Scientist: The target is subunit IIB of a Lactobacillus PTS sugar transporter, possibly just one domain of it: MKIVAVCGMGMGSSLIAKMNIDSILNEKGIEGTVENCDVGSVSGHPADWYVATQEIANNMPEEFKKRTIILHDFVNKDEMEKELSKYLF

The starting design is a nanobody, numbered sequentially along its chain: QVKLQQSGGGLVQPGGSLRLSCAASESSSRNYRMGWYRQAPGNQRELVATIIGGITIEYADSVKGRFTISRDNAKNTVYLQMNNLEPGDTAVYYCNLALRLTLDELTDYWGQGTQVTVSS

Backbone model:
Amino acid sequence: MKIVAVCGMGMGSSLIAKMNIDSILNEKGIEGTVENCDVGSVSGHPADWYVATQEIANNMPEEFKKRTIILHDFVNKDEMEKELSKYLF
Amino acid sequence: QVKLQQSGGGLVQPGGSLRLSCAASESSSRNYRMGWYRQAPGNQRELVATIIGGITIEYADSVKGRFTISRDNAKNTVYLQMNNLEPGDTAVYYCNLALRLTLDELTDYWGQGTQVTVSS
Repeated sequence: MKIVAVCGMGMGSSLIAKMNIDSILNEKGIEGTVENCDVGSVSGHPADWYVATQEIANNMPEEFKKRTIILHDFVNKDEMEKELSKYLF
Repeated sequence: QVKLQQSGGGLVQPGGSLRLSCAASESSSRNYRMGWYRQAPGNQRELVATIIGGITIEYADSVKGRFTISRDNAKNTVYLQMNNLEPGDTAVYYCNLALRLTLDELTDYWGQGTQVTVSS
């Protein structure tokens, strides 16, 4: 399973998103890879699932939105796990 | 598009054991749930056990400690080891595969069913 964390310009928060999602997958025993990209590059990063904040998701091409899980932020791991569990676990 | 082929089952005395198998015709790169459900005549279909990924396992309270679900990812096959069978375990057992394609699209695939009868 491949997940892409989609961030705004300037990839500052994308490393923490990758680290937290990787940790959640490992704790659940789920095989997967996590990559990150900015919103302008999403078409070059095909994935099974995308994660983004609401503002970033609003700027994504429509074809990706139906596989995009909205997270409030990328730093609160417990909230991220709760939201991901609705669709992935 | 996914086909589930079940095997195992049959007639067994109380206290006996059976092993059920379910092979999926193909796999997806997406994470998907596999599991076992059962339905006795006149009852609703009920969850028996589910497995998600390689190590996530859930059991119905009525079978905990007696049944074990496992998965061979290389063969796309799920197993149900049933020990200490009781007459109340008599049912048709169905294999399930649940695949989510989008936030709004969840598809369930079902096996053909396998009769398990526990009778003295």

How does it sit?

Colleague: The structures and binding effects here are all computed, and none has been measured. In CDR1, Ser29 and Arg30 meet the target's Asp48, Asn31 lies against its Met1 and Ile30, and Arg33 hydrogen-bonds to its Phe89 backbone. CDR2 covers the target's Lys28, Gly29 and Phe89. In CDR3, Arg100 and Leu103 rest on the target's Trp49 and Tyr87, and Thr102 on its Lys66 and Arg67.

Scientist: What does Gly54Thr/Ile55Leu/Thr56Asn do in CDR2?

Colleague: This design is predicted to bind more tightly and becomes the parent sequence. Thr54 hydrogen-bonds to the target's Glu31, where glycine had no steady contact. Asn56 keeps the bond to the target's Lys28 backbone and adds packing against Lys28 and Ile30. Leu55 touches only the target's Gly29, and binder Asn31 loses a hydrogen bond. The new contacts may outweigh those losses.

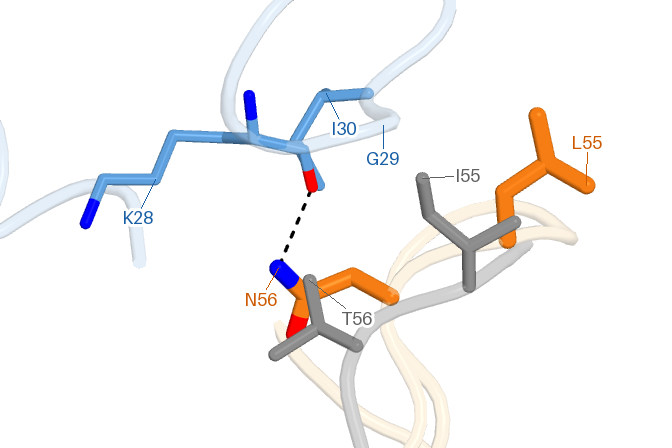
Thr56Asn and Ile55Leu by target Lys28, Gly29 and Ile30, with old side chains gray, new ones orange and target residues blue. Throughout, dashed lines are the polar contacts of just the one model drawn; the text follows the consensus of the predictions, so the two can differ.

Scientist: And Ile52Pro/Arg100Glu?

Colleague: It is predicted to bind much more weakly, with no reliable docking. Ile52 lay against the target's Ile30 and Phe89, while Arg100 covered its Trp49 and bonded to its Tyr87 backbone. Proline may distort CDR2, and glutamate cannot donate a hydrogen bond as arginine does.

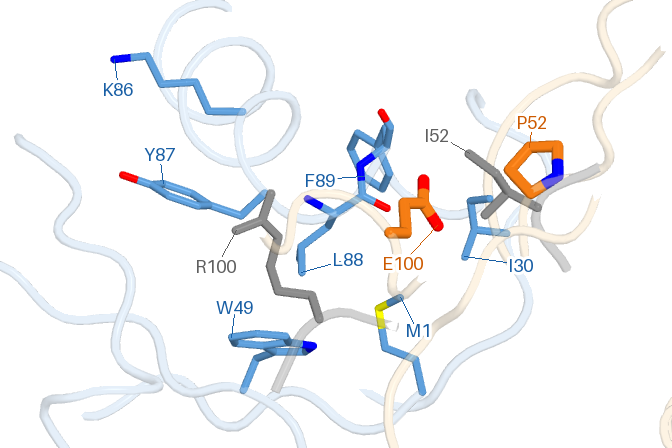
Arg100Glu and Ile52Pro overlaid on the parent's pose, near target Ile30, Trp49, Tyr87 and Phe89.

Scientist: What about Arg33Tyr/Thr54Arg?

Colleague: Much weaker binding is predicted, and the pose is uncertain. Arg33 only grazed the target's Phe89, whereas Thr54 bonded to its Glu31. Arginine might seem a natural partner for glutamate, but either its length or the new ring at 33 may fit badly.

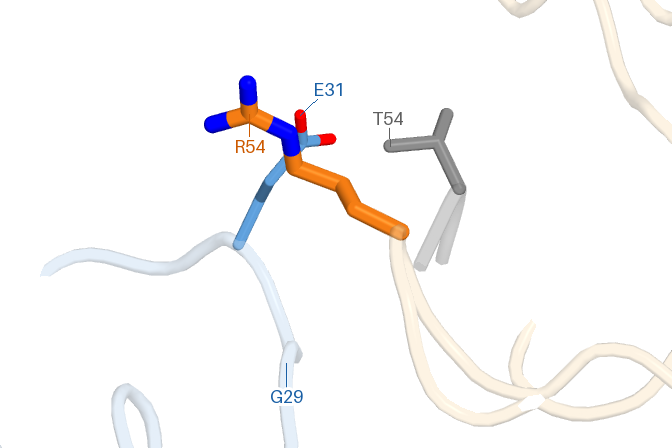
Thr54Arg overlaid on the parent's pose, beside target Gly29 and Glu31.

Scientist: How does Arg33Tyr/Ile52Tyr/Leu55Ala fare?

Colleague: The design is predicted to bind far more weakly and finds no dependable position. Two tyrosines replace residues that both bordered the target's Phe89, so crowding is plausible. Alanine also trims the side chain that rested on the target's Gly29.

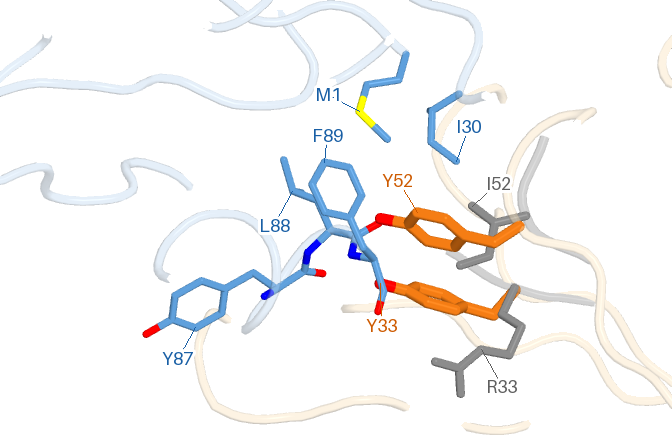
Ile52Tyr and Arg33Tyr overlaid on the parent's pose, near target Ile30 and Phe89.

Scientist: Suppose the mutations are Ile52Val/Glu58Lys.

Colleague: Then it is predicted to bind more tightly, and both carry forward. Val52 keeps the target's Phe89 but leaves its Ile30, and position 58 has no steady contact before or after. Thr54 trades the target's Glu31 for a backbone bond with its Lys28, and Asn31 regains a bond to its Leu88 backbone, though Ser29 and Asn56 each lose one. Perhaps the smaller valine lets CDR2 settle differently, but the charge reversal could also contribute.

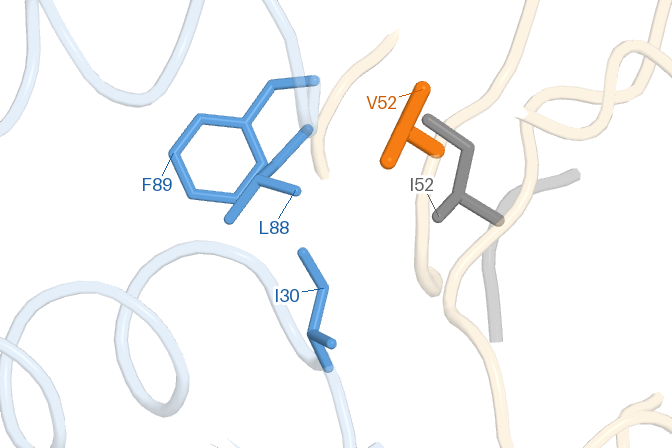
Ile52Val beside target Ile30, Leu88 and Phe89.

Scientist: What happens with Val52Ile/Thr54Gly/Asn56Thr?

Colleague: Restoring those starting residues is predicted to weaken binding. Ile52 still meets the target's Phe89, and Thr56 only brushes its Lys28. However, positions 54 and 55 both lose backbone bonds with that lysine, and Arg30 loses a salt bridge to the target's Asp48, which Ser29 now bonds to. Flexible glycine may hold the loop less firmly.

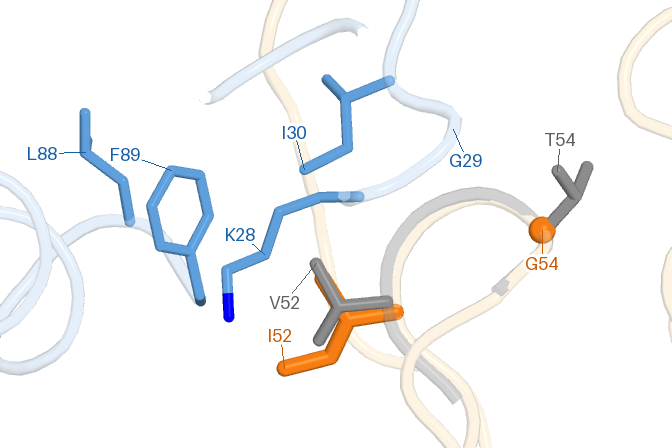
Val52Ile and Thr54Gly near target Lys28, Gly29 and Phe89.

Scientist: And Val52Tyr/Asn56Val/Arg100Met?

Colleague: This one is predicted to bind much more weakly, without a trustworthy pose. Tyrosine adds bulk where Val52 met the target's Phe89, while Asn56 had only light contacts to lose. Methionine could cover the target's Trp49, but its side chain cannot replace arginine's bond to the Tyr87 backbone.

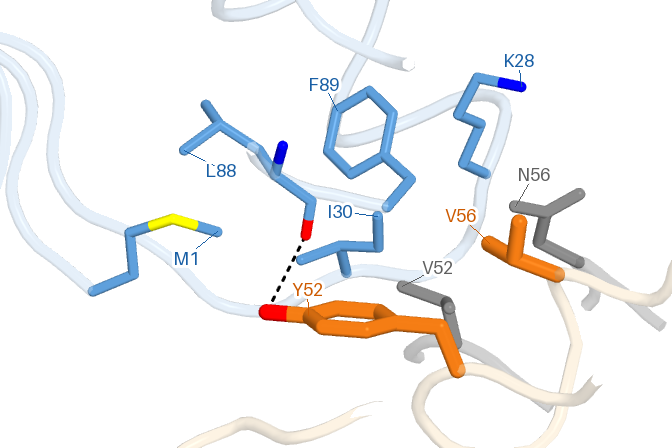
Val52Tyr and Asn56Val near target Lys28, Ile30 and Phe89.

Scientist: What comes of Arg30His/Leu103Phe?

Colleague: Far weaker binding is expected, and the placement is unresolved. Histidine, shorter and mostly neutral, is a poor substitute in Arg30's salt bridge with the target's Asp48. Leu103 nestled among the target's Trp49, Lys66, Thr68 and Tyr87, where a rigid ring may not fit.

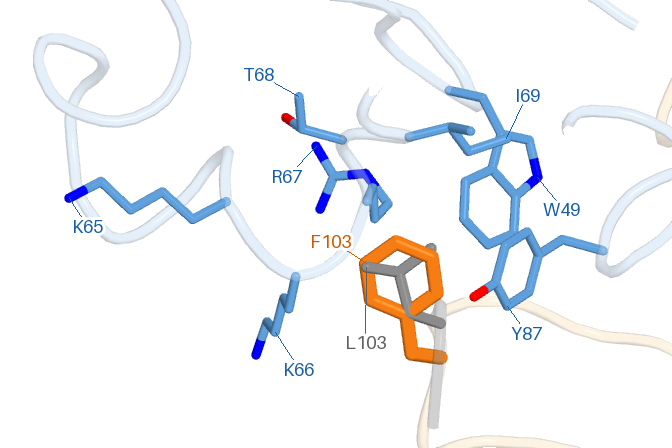
Leu103Phe among target Trp49, Lys66, Thr68 and Tyr87.

Scientist: How about Ser28Thr/Asn31Ile/Tyr32Asn in CDR1?

Colleague: The design is predicted to bind more tightly and is the new parent sequence. Asn31 touched the target's Met1 and Ile30 and bonded to its Leu88 backbone. Ile31 gives up the bond but packs against all three, which suits their nonpolar side chains. That is the likeliest explanation, although binder positions 28 and 32, with no steady contact either way, could influence loop shape.

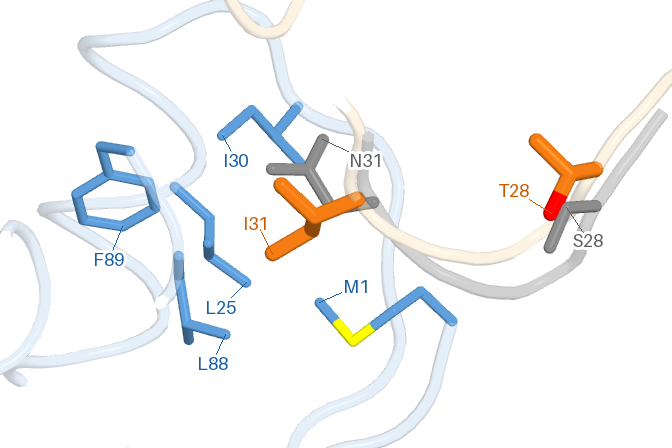
Asn31Ile and Ser28Thr, with target Met1, Ile30 and Leu88.

Scientist: What does Arg100Tyr/Leu101Gly/Leu103Glu do to CDR3?

Colleague: It is predicted to bind much more weakly, with no convincing arrangement. Leu101 hardly reached the target, but Arg100 and Leu103 both lay on its Trp49 and Tyr87. Burying glutamate against those rings would probably be costly, and glycine could loosen the loop.

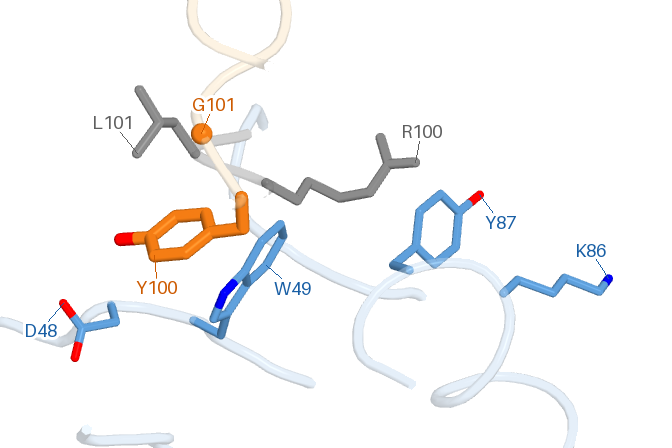
Arg100Tyr and Leu101Gly overlaid on the parent's pose, near target Trp49 and Tyr87.

Scientist: And Ile31Ser/Leu55Ile?

Colleague: Predicted binding is much weaker. Ser31 keeps the target's Leu88 but loses its Met1 and Ile30. Ile55 loses the target's Glu27 and the backbone bond with its Lys28, and binder Thr54 and Asn56 also let go of that lysine. Both the nonpolar packing and the CDR2 pairing seem to suffer.

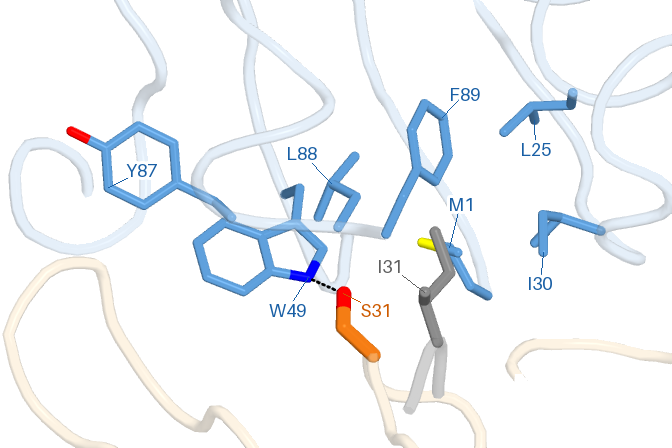
Ile31Ser facing target Met1, Ile30 and Leu88.

Scientist: What about Arg100Lys/Leu103Ile?

Colleague: That design is predicted to bind far more weakly, and no pose is credible. Lysine keeps the charge but lacks the flat guanidinium group that can lie against rings like the target's Trp49 and Tyr87. Isoleucine branches nearer the backbone than leucine, which may disturb packing and the backbone bond with the target's Lys66. Shape appears to matter, though either mutation could be responsible.

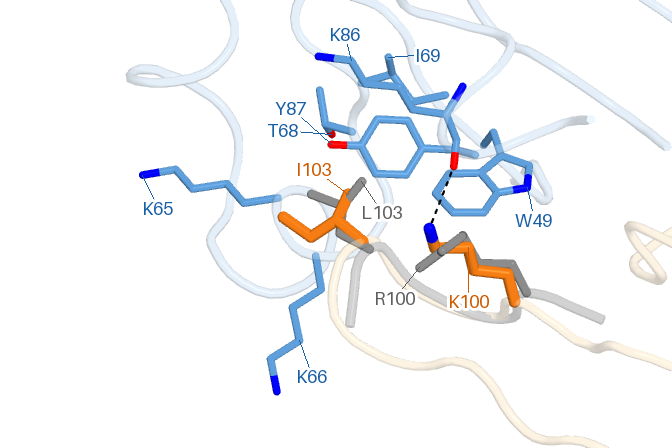
Leu103Ile and Arg100Lys near target Trp49, Lys66 and Tyr87.

Scientist: How does Arg30Leu/Arg100Lys/Leu101Phe compare?

Colleague: It is expected to bind much more weakly than the parent sequence, again without a settled pose. Leucine cannot form Arg30's salt bridge to the target's Asp48, lysine again replaces arginine at 100, and phenylalanine enlarges a residue that only skimmed the target's Trp49 and Arg67.

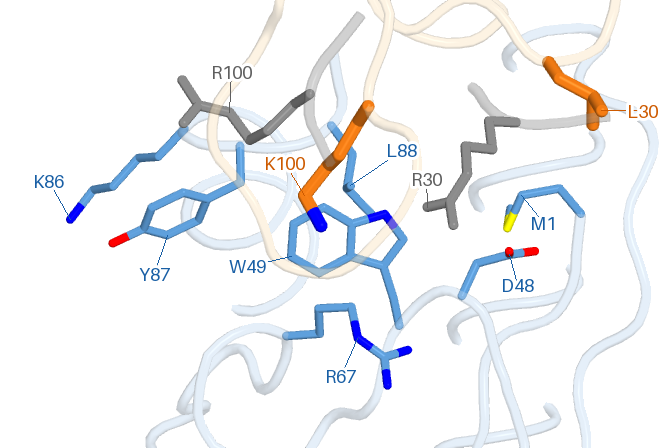
Arg100Lys and Arg30Leu overlaid on the parent's pose, near target Asp48, Trp49 and Tyr87.

Scientist: What is the effect of Ile31Val/Asn56Asp/Leu103Val?

Colleague: The design is predicted to bind more weakly. Asp56 turns a hydrogen bond with the target's Lys28 into a salt bridge, but Val31 has no steady contact. Val103 keeps the target's Lys66 and Tyr87 while losing its Trp49 and Thr68. The charge pair apparently cannot make up for two shortened nonpolar side chains.

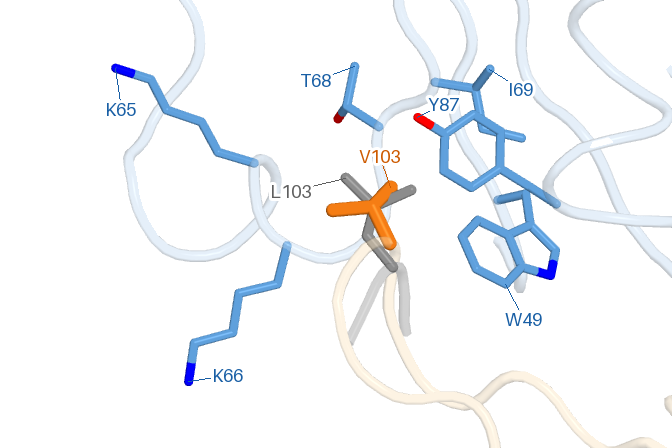
Leu103Val near target Trp49, Lys66, Thr68 and Tyr87.

Scientist: And Leu99Ile/Thr107Val?

Colleague: This is predicted to bind more tightly, so both join the parent sequence. Neither CDR3 position touches the target steadily, before or after, so contacts do not explain the gain. An effect on loop shape is only a guess.

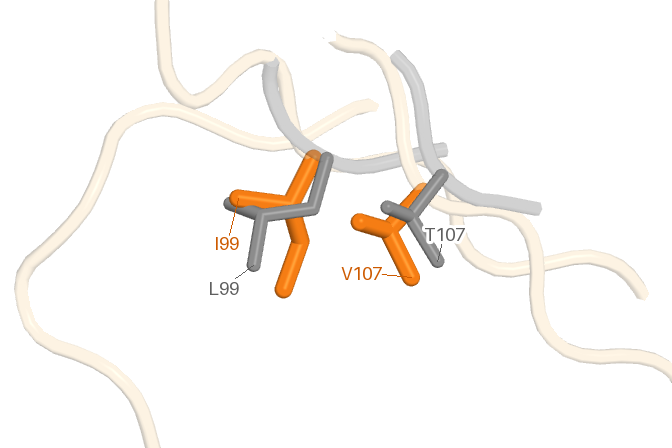
Leu99Ile and Thr107Val, with no target residue close enough to draw.

Scientist: What follows from Ile31Val/Thr54Ala?

Colleague: Much weaker binding is predicted. Val31 again loses the target's Met1, Ile30 and Leu88. Ala54 keeps a backbone bond with the target's Gly29, but positions 54, 55 and 56 all lose bonds with its Lys28. New bonds from binder Asn32 to the target's Tyr87 backbone and binder Asn73 to its Glu31 do not seem to compensate.

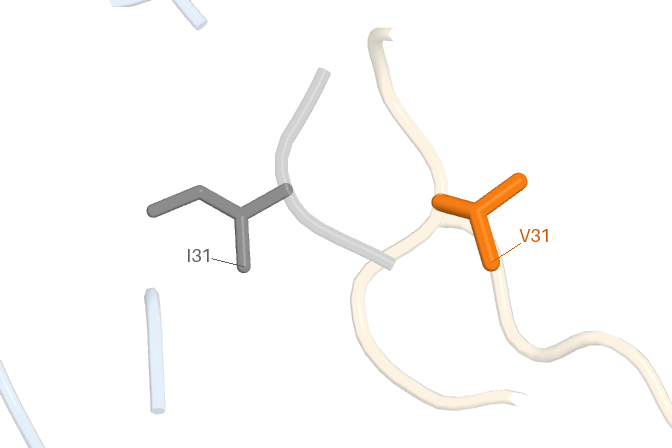
Ile31Val with the old binder overlaid on the new pose and no target residue close enough to draw.

Scientist: What about Arg33Glu/Asn56Ser?

Colleague: It is predicted to bind far more weakly, with no reliable pose. Serine may be too short to keep Asn56's bond and packing with the target's Lys28. Arg33 only grazed the target's Phe89, but that residue ends the chain shown, so its carboxylate might repel glutamate.

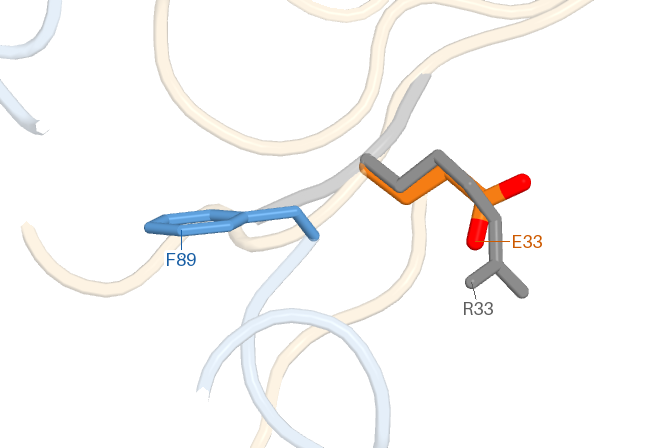
Arg33Glu overlaid on the parent's pose, beside target Phe89.

Scientist: Which design is best overall?

Colleague: The one carrying Ser28Thr/Asn31Ile/Tyr32Asn/Ile52Val/Gly54Thr/Ile55Leu/Thr56Asn/Glu58Lys/Leu99Ile/Thr107Val. It is predicted to bind much more tightly than the starting design, with a confidently modelled interface.

Its sequence is: QVKLQQSGGGLVQPGGSLRLSCAASESTSRINRMGWYRQAPGNQRELVATIVGTLNIKYADSVKGRFTISRDNAKNTVYLQMNNLEPGDTAVYYCNLAIRLTLDELVDYWGQGTQVTVSS

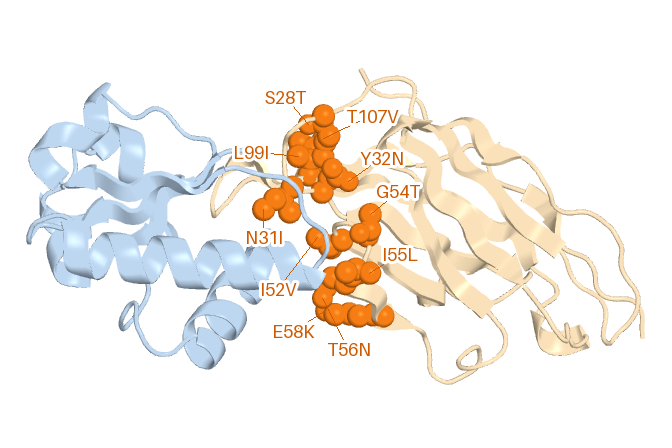
The final complex, with the target pale blue, the binder pale orange and side chains that differ from the start as orange spheres.

Scientist: So what does this target want from a binder?

Colleague: The predictions favor a nonpolar side chain with isoleucine's reach at binder position 31, against the target's Met1, Ile30 and Leu88, and a compact one such as valine at 52, against its Ile30 and Phe89. They favor Thr54 and Leu55 pairing with the backbone of the target's Lys28 and Gly29 stretch, with Asn56 bonding to that lysine. Arg30 supplies a positive partner for the target's Asp48, while Arg100 and Leu103 cover its Trp49 and Tyr87 and each add a hydrogen bond to its backbone.

Mutations always came in groups, so individual effects remain inferred. Still, the predictions argue against shrinking binder positions 31 or 54, putting proline or tyrosine at 52, and replacing Arg30, Arg33, Arg100 or Leu103, even with close chemical relatives in the case of the last two.